# Side-chain chemistry at a minibinder interface with EMBRYO DEFECTIVE 3141

The target was EMBRYO DEFECTIVE 3141, a protein from the Pentapetalae group of flowering plants, of which the sequence used may represent one domain. The site comprised its N-terminal segment, a neighbouring strand surface and the surrounding loops. A 63-residue minibinder faced this site mainly through its second and third helices.

Target sequence: MLPVCSWIEVNKRSHVFLSGDKSHVQTNEIYRKVDSLVYQISKRGYVLEEKILLPDVDEQEHRVLLYHSEKLSVAFGLLNTMNKSPLQIMQSHRICNDCHNAIKLIALVTRREIVMRDASRFHHFKHGSCSCGDYW

Starting binder sequence: NMTYREKLKKALRDNKDHPKIDGMLDIARKILKRAGLKSIDDLTEEQAEEMLAIFKMFMESNQ

Predicted complex (target, then binder):
């Protein structure tokens, strides 16, 4: 299976992220934003189960497992767009269960609407819930 | 019949003037690098099918 990628268009430019991707010019800011968001949503019941499973993997592998393309693209979008319209994110593969749970709570704590679309599904995250009703 | 690698190469060639082609080539480069591969010729047929699906989705997305 190829790596999952996510992309978002800002100012007519596509910004593409793979899981664990550090190639973006704003990479340090994006990673700090993800950490901040994870901290905020953890206070509302989000549990990052992958932290429990990975004591013996190298830094790149650890980064790929913890910093999924979904989270990187959402963090980028929040940093680089005004809250005038929903974030619009495309993804190559099905949104993983962990990121789906995380993004519902991110939409809640940031008061931002987030739309994520893959080849077969459309997810509108708003007010802590998803339009799919958690069936995808 | 054409292999998925052949279909992917044809799709890239047929869209060489598409305004989003440089973005798609960037996606392909990142994916190949992550997979430890040098070129499209190194993809398995399953991987080529996946990348062709990514190609279609990226090139057809509203931007």
């Amino acid at each position: 299976m190829l790596p999952v990628c996510s992309w978002i268009e800002v100012n007519k430019r596509s910004h593409v992220f793979l899981s664990g991707d550090k190639s973006h010019v704003q990479t340090n800011e994006i990673y700090r934003k993800v950490d901040s968001l994870v901290y905020q949503i953890s206070k509302r019941g989000y549990v990052l189960e992958e932290k429990i499973l990975l004591p013996d993997v190298d830094e790149q592998e650890h980064r790929v497992l913890l910093y999924h393309s979904e989270k990187l693209s959402v963090a980028f979008g929040l940093l680089n767009t005004m809250n005038k319209s929903p974030l619009q994110i495309m993804q190559s593969h099905r949104i993983c269960n962990d990121c789906h749970n995380a993004i519902k709570l991110i939409a809640l704590v940031t008061r931002r609407e987030i739309v994520m679309r893959d080849a077969s599904r459309f997810h509108h995250f708003k007010h802590g819930s998803c339009s799919c009703g958690d069936y995808w | 019949n054409m292999t998925y690698r052949e279909k992917l190469k044809k799709a890239l060639r047929d869209n060489k003037d598409h305004p989003k082609i440089d973005g798609m080539l960037d996606i392909a480069r990142k994916i190949l690098k992550r997979a430890g591969l040098k070129s499209i010729d190194d993809l398995t047929e399953e991987q080529a099918e996946e990348m062709l699906a990514i190609f279609k989705m990226f090139m057809e997305s509203n931007q």

All structures were predicted, and each outcome came from comparing computed interface scores rather than from measurement. Every variant was made by mutating the running best binder and was judged against it.

## The target's N-terminal segment

The first variant combined proline 19 to tyrosine, lysine 20 to leucine and methionine 51 to leucine. It was superior by the score and became the running best. Tyr19 and Leu20 only grazed target Glu9 and Ser14, respectively, while Leu51 loosened methionine's packing on target Leu2. Elsewhere, binder Ser61 and Asn62 gained hydrogen bonds to target Trp7 and Ser14, although packing on target Asp118 and Glu9 was lost. No single mutation could be credited.

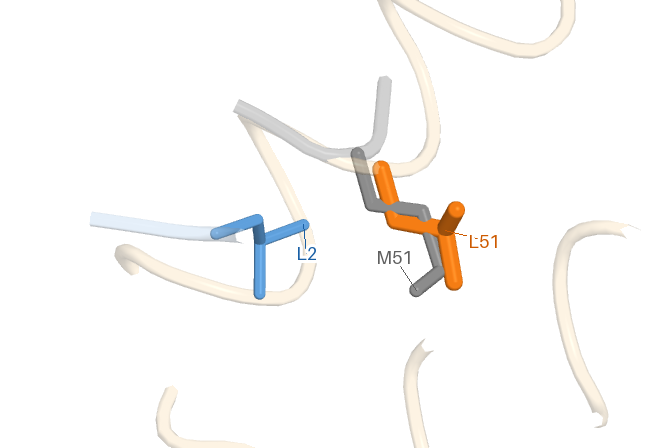
Methionine 51 to leucine beside target Leu2, with the old side chain in gray, the new one in orange and the target in blue. In every panel, a dashed line is a polar contact in that particular model; a bond that most other predictions lack is treated as absent in the text.

Alanine 35 to isoleucine, in helix 2, proved superior by the score and was carried forward. Alanine had made no stable contact, whereas isoleucine packed against target Pro3. The larger branched side chain probably helped by reaching the nonpolar proline ring.

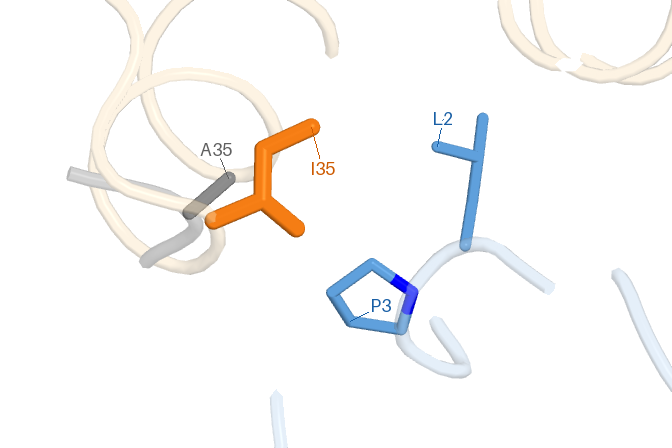
Alanine 35 to isoleucine, with target Leu2 and Pro3.

## Helix 2 and the target's strands and loops

Aspartate 22 to glutamate left the score essentially unchanged, and the running best stood. Neither acidic side chain held a steady contact from this helix 2 position.

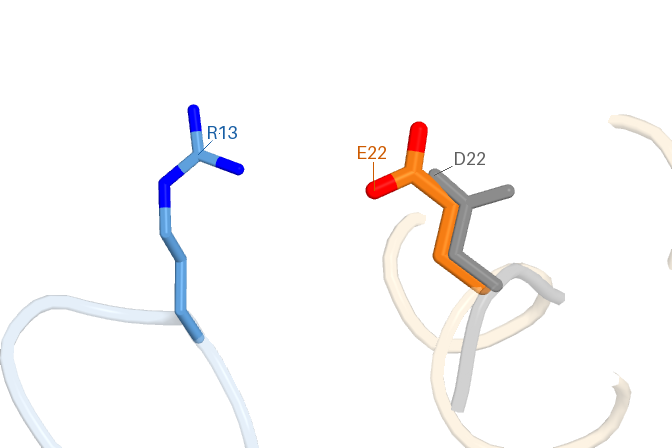
Aspartate 22 to glutamate, with target Arg13.

Combining arginine 34 to threonine, methionine 57 to glutamate and asparagine 62 to tyrosine gave a far inferior variant. Thr34 still met target Pro3 but lost arginine's packing on Leu18 and hydrogen bond to the Ser19 backbone. Glu57 retained target Trp7 but left Ser92 and Ala119. Tyr62 added packing on target Trp7 and Ser14, which evidently could not compensate. Shortening position 34 and placing a charge beside an aromatic ring were both plausible costs.

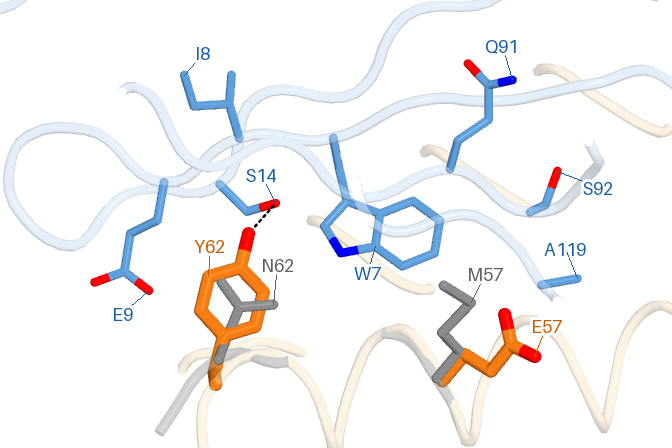
Methionine 57 to glutamate and asparagine 62 to tyrosine, with target residues including Trp7, Glu9, Ser14 and Ala119.

Aspartate 22 to glutamate, aspartate 26 to threonine and leucine 43 to methionine together scored level with the running best and were not kept. Glu22 now formed a salt bridge with target Arg13, Thr26 packed on target Val16, and Met43 reached target Leu2. Binder Tyr19 also gained contacts, including a hydrogen bond to target Ser14, while Asn62 lost its own. More contacts did not in themselves make a better design.

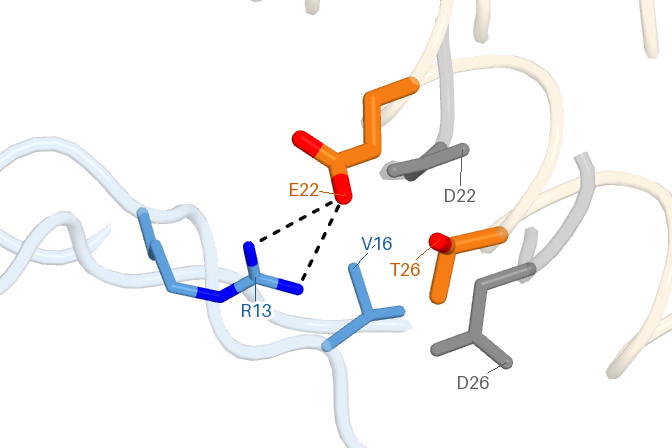
Aspartate 26 to threonine and aspartate 22 to glutamate, with target Arg13 and Val16.

The variant carrying arginine 34 to glycine, glutamate 50 to arginine and glutamate 60 to aspartate was far inferior by the score. Gly34 left only a trace of contact with target Pro3 and none with Leu18 or Ser19. Arg50 still packed on target Met1 and Leu2 but lacked glutamate's hydrogen bonds to the Leu2 backbone and His93. Position 60 remained disengaged. The losses at 34 and 50 were the likelier causes, and glycine may also have weakened the helix.

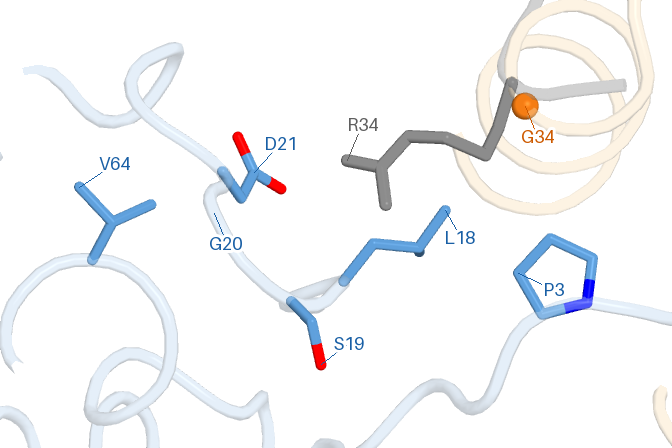
Arginine 34 to glycine, with target residues including Pro3, Leu18 and Ser19.

## Helix 3 and the margins of the site

Methionine 57 to histidine made no appreciable difference and was not adopted. Histidine kept the packing on target Trp7 and Ala119, exchanged Ser92 for Asp118, and hydrogen-bonded to the Gln91 backbone. This helix 3 position thus appeared to accept a polar ring.

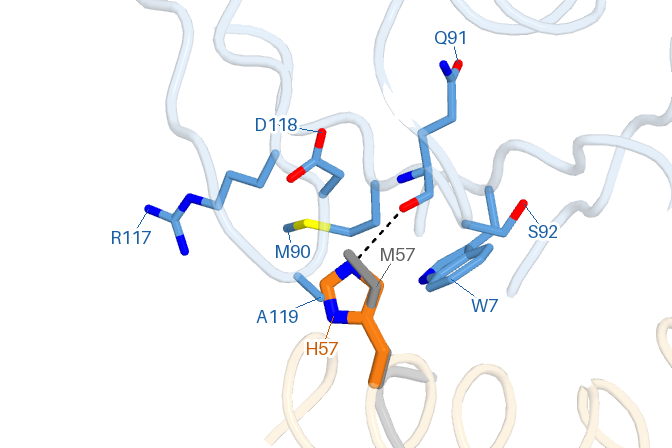
Methionine 57 to histidine, with target residues including Trp7, Gln91, Asp118 and Ala119.

Tested alone, aspartate 26 to threonine was comparable to the running best, which stayed in place. Threonine, with its methyl group, packed on target Val16 where aspartate had only brushed it. Binder Asn62 meanwhile lost its hydrogen bond to target Ser14.

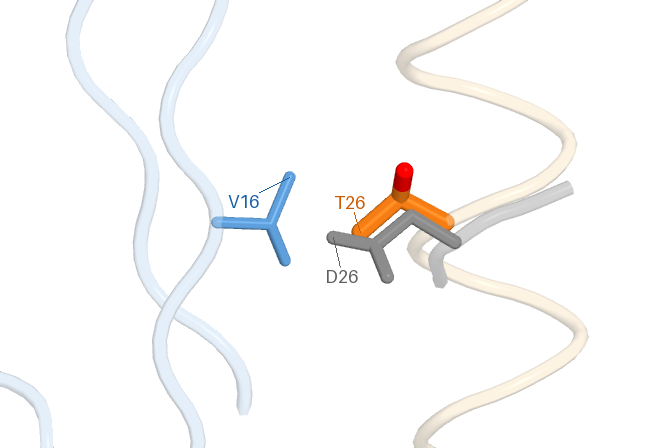
Aspartate 26 to threonine, with target Val16.

The score was similarly indifferent to glutamate 46 to lysine, which was set aside. Neither residue engaged the target from helix 3, probably explaining why charge reversal was tolerated. The bond from binder Asn62 to target Ser14 again disappeared without evident cost.

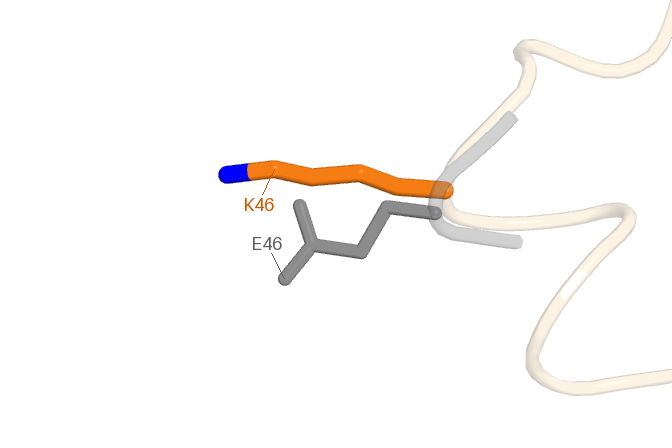
Glutamate 46 to lysine, with no target residue near enough to be drawn.

Glutamate 50 to leucine, methionine 57 to phenylalanine and serine 61 to isoleucine were jointly inferior by the score. Leu50 retained only its packing on target Leu2, and Ile61 kept target Met90 but could not hydrogen-bond to Trp7. Phe57 left target Ser92 and spread onto Arg117 and Asp118. Trading hydrogen-bonding groups for hydrophobic bulk may have been the cost, although the mutations were not separated.

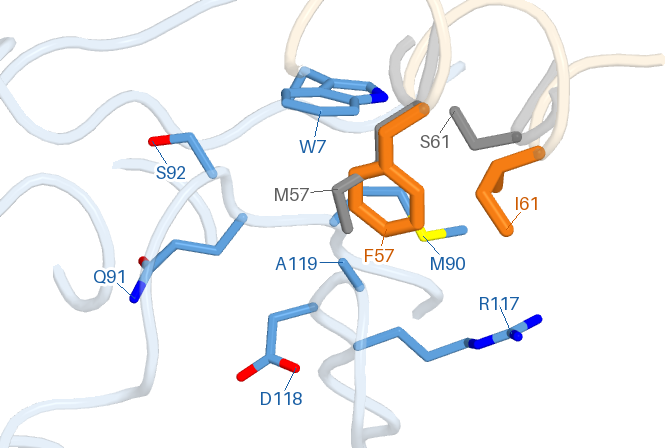
Methionine 57 to phenylalanine and serine 61 to isoleucine, with target residues including Trp7, Met90, Arg117 and Asp118.

With glycine 23 to alanine, isoleucine 54 to serine and glutamate 60 to aspartate, the design was far inferior. Ala23 and Asp60 made only glancing contacts, and Ser54 largely withdrew from target Ser92. Binder Met57 shifted from target Trp7 and Ala119 to Arg117, and binder Phe58 left target Ser14. Despite new packing on target Cys5 and Leu2, removing the bulk of Ile54 may have unsettled helix 3.

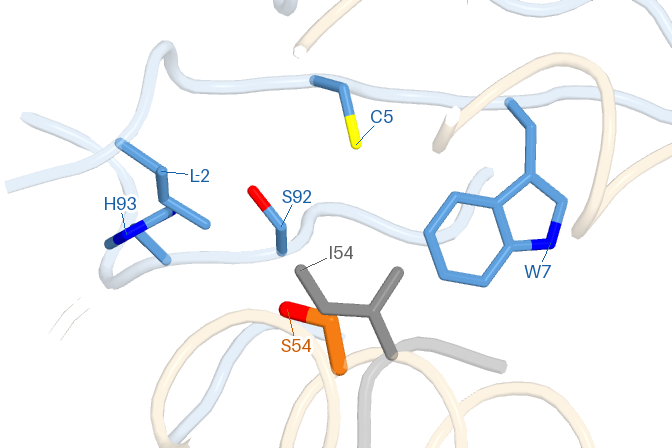
Isoleucine 54 to serine, with target residues including Trp7, Ser92 and His93.

Asparagine 62 to threonine, in the binder's terminal loop, scored about the same and was not retained. Packing on target Glu9 and the hydrogen bond to Ser14 gave way to faint contacts, suggesting that both were dispensable.

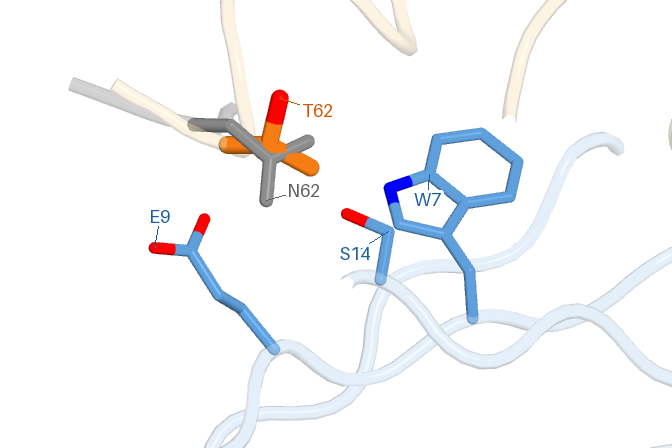
Asparagine 62 to threonine, with target Trp7, Glu9 and Ser14.

## The surface from target Leu2 to Trp7 and its borders

Arginine 34 to glutamine, glutamate 50 to glutamine and phenylalanine 58 to arginine produced a far inferior score. The glutamines preserved the packing, but Gln34 lost the hydrogen bond to target Ser19 and Gln50 that to target His93. Arg58 placed a charge against target Trp7 and hydrogen-bonded to Ser14, while binder Ser61 lost its bond to that tryptophan. Any of these changes could have contributed, and a new salt bridge from binder Glu60 to target Arg117 did not offset them.

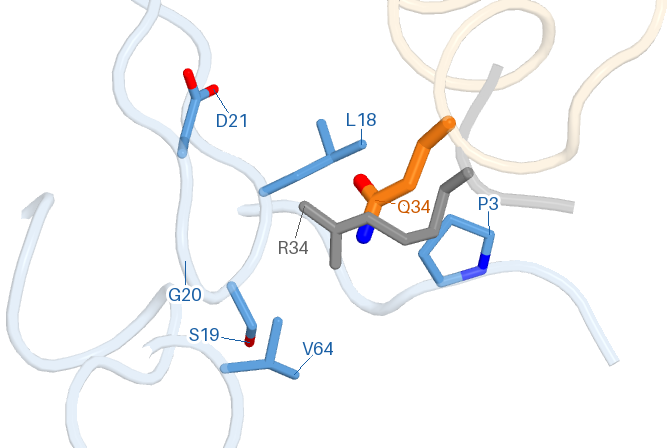
Arginine 34 to glutamine, with target residues including Pro3, Leu18 and Ser19.

Isoleucine 31 to tyrosine was by itself far inferior by the score. Isoleucine had packed on target Leu2 from helix 2, whereas the variant could not be placed reliably on the target. The ring may have been too large, but no dependable contacts were available to confirm this.

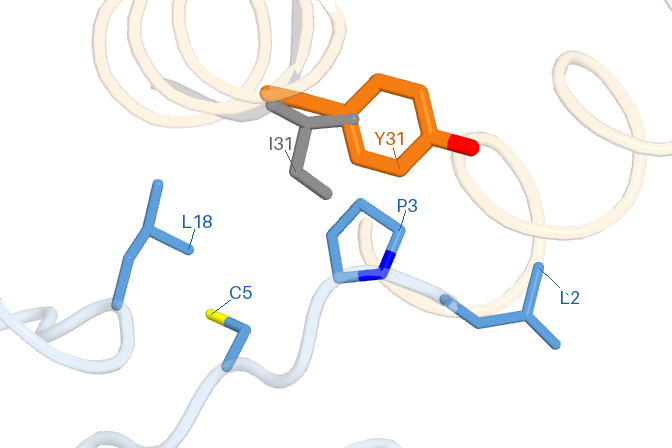
Isoleucine 31 to tyrosine, with target Leu2, Pro3, Cys5 and Leu18.

Isoleucine 31 to asparagine was inferior, though less severely. Asparagine touched target Leu2 and Pro3, but binder Ile35 lost that proline and binder Glu50 lost its hydrogen bond to target His93. The amide probably fitted the space while suiting its nonpolar surroundings poorly.

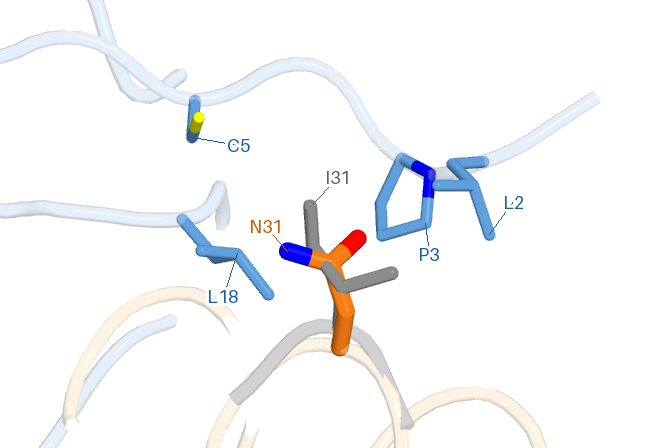
Isoleucine 31 to asparagine, with target Leu2, Pro3, Cys5 and Leu18.

The score judged tyrosine 19 to arginine, aspartate 26 to threonine and phenylalanine 58 to histidine far inferior in combination. Arg19 formed a salt bridge with target Glu9, and Thr26 again packed on target Val16. His58 packed on and hydrogen-bonded to target Trp7 but left Ser14, and binder Ser61 and Asn62 lost their hydrogen bonds. Since Thr26 alone had been neutral, suspicion fell on positions 19 and 58, the latter having become smaller and more polar.

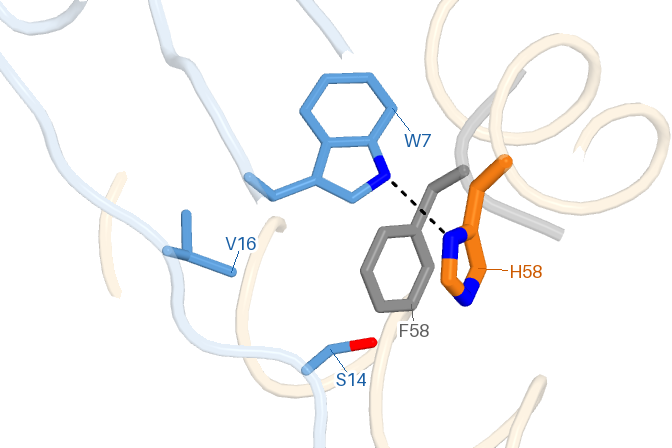
Phenylalanine 58 to histidine, with target Trp7, Ser14 and Val16.

Leucine 20 to phenylalanine, isoleucine 31 to aspartate and glutamate 60 to lysine also made a far inferior variant. Its placement was too uncertain to assign contacts. Previously, Leu20 had skimmed target Ser14, Ile31 had packed on target Leu2, and Glu60 had been free. Given the other results at position 31, a charge facing that nonpolar patch was a likely cause.

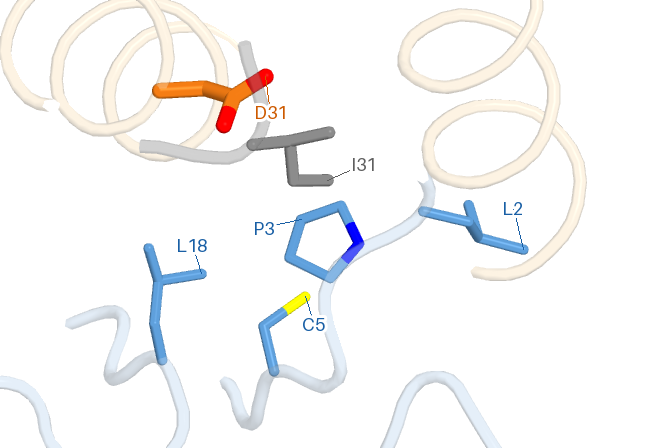
Isoleucine 31 to aspartate, with target Leu2, Pro3, Cys5 and Leu18.

Glutamate 60 to lysine alone was on a par with the running best and did not replace it. Neither side chain made a lasting contact, so this mutation was unlikely to explain the preceding result.

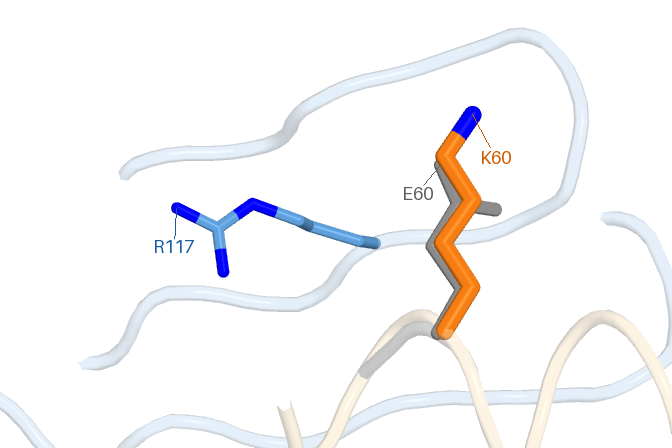
Glutamate 60 to lysine, with target Arg117.

## The complete interface

The best design overall carried proline 19 to tyrosine, lysine 20 to leucine, alanine 35 to isoleucine and methionine 51 to leucine. It was superior to the start by the score, and its interface was predicted with confidence.

Final binder sequence: NMTYREKLKKALRDNKDHYLIDGMLDIARKILKRIGLKSIDDLTEEQAEELLAIFKMFMESNQ

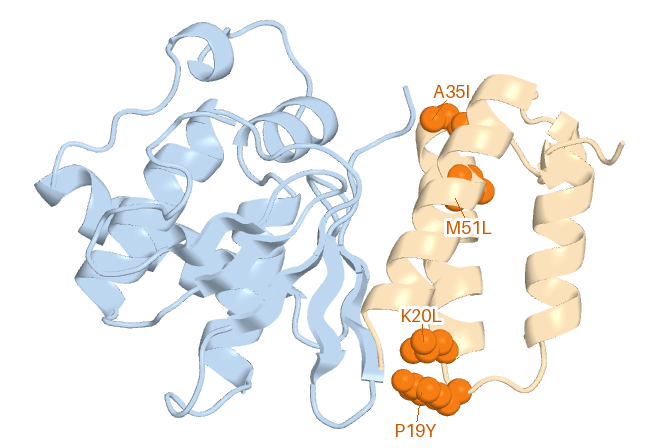
The whole final complex, with the target in pale blue, the binder in pale orange and side chains that differ from the start as orange spheres.

The predictions favored branched hydrophobic residues at binder positions 31 and 35, against target Leu2 and Pro3, the preferences best supported by single mutations. Combined mutations suggested, less directly, keeping a long Arg34 that reached target Leu18 and Ser19, an acidic Glu50 bonded to target Leu2 and His93, a bulky Ile54 on target Ser92, and a nonpolar aromatic Phe58 on target Trp7. Beside that tryptophan, position 57 accepted methionine or histidine, and Ser61 supplied a hydrogen bond. Binder Ile27 and Lys30, which met target Val16 and Asp21 respectively, were never mutated.

The predictions weighed against polar or oversized residues at position 31, and against combinations that shortened Arg34 or Ile54, replaced Glu50 or made position 58 polar. They offered little reward for the substitutions tested singly at binder positions 22, 26, 46, 60 and 62, and favored preserving the central packing over adding peripheral salt bridges.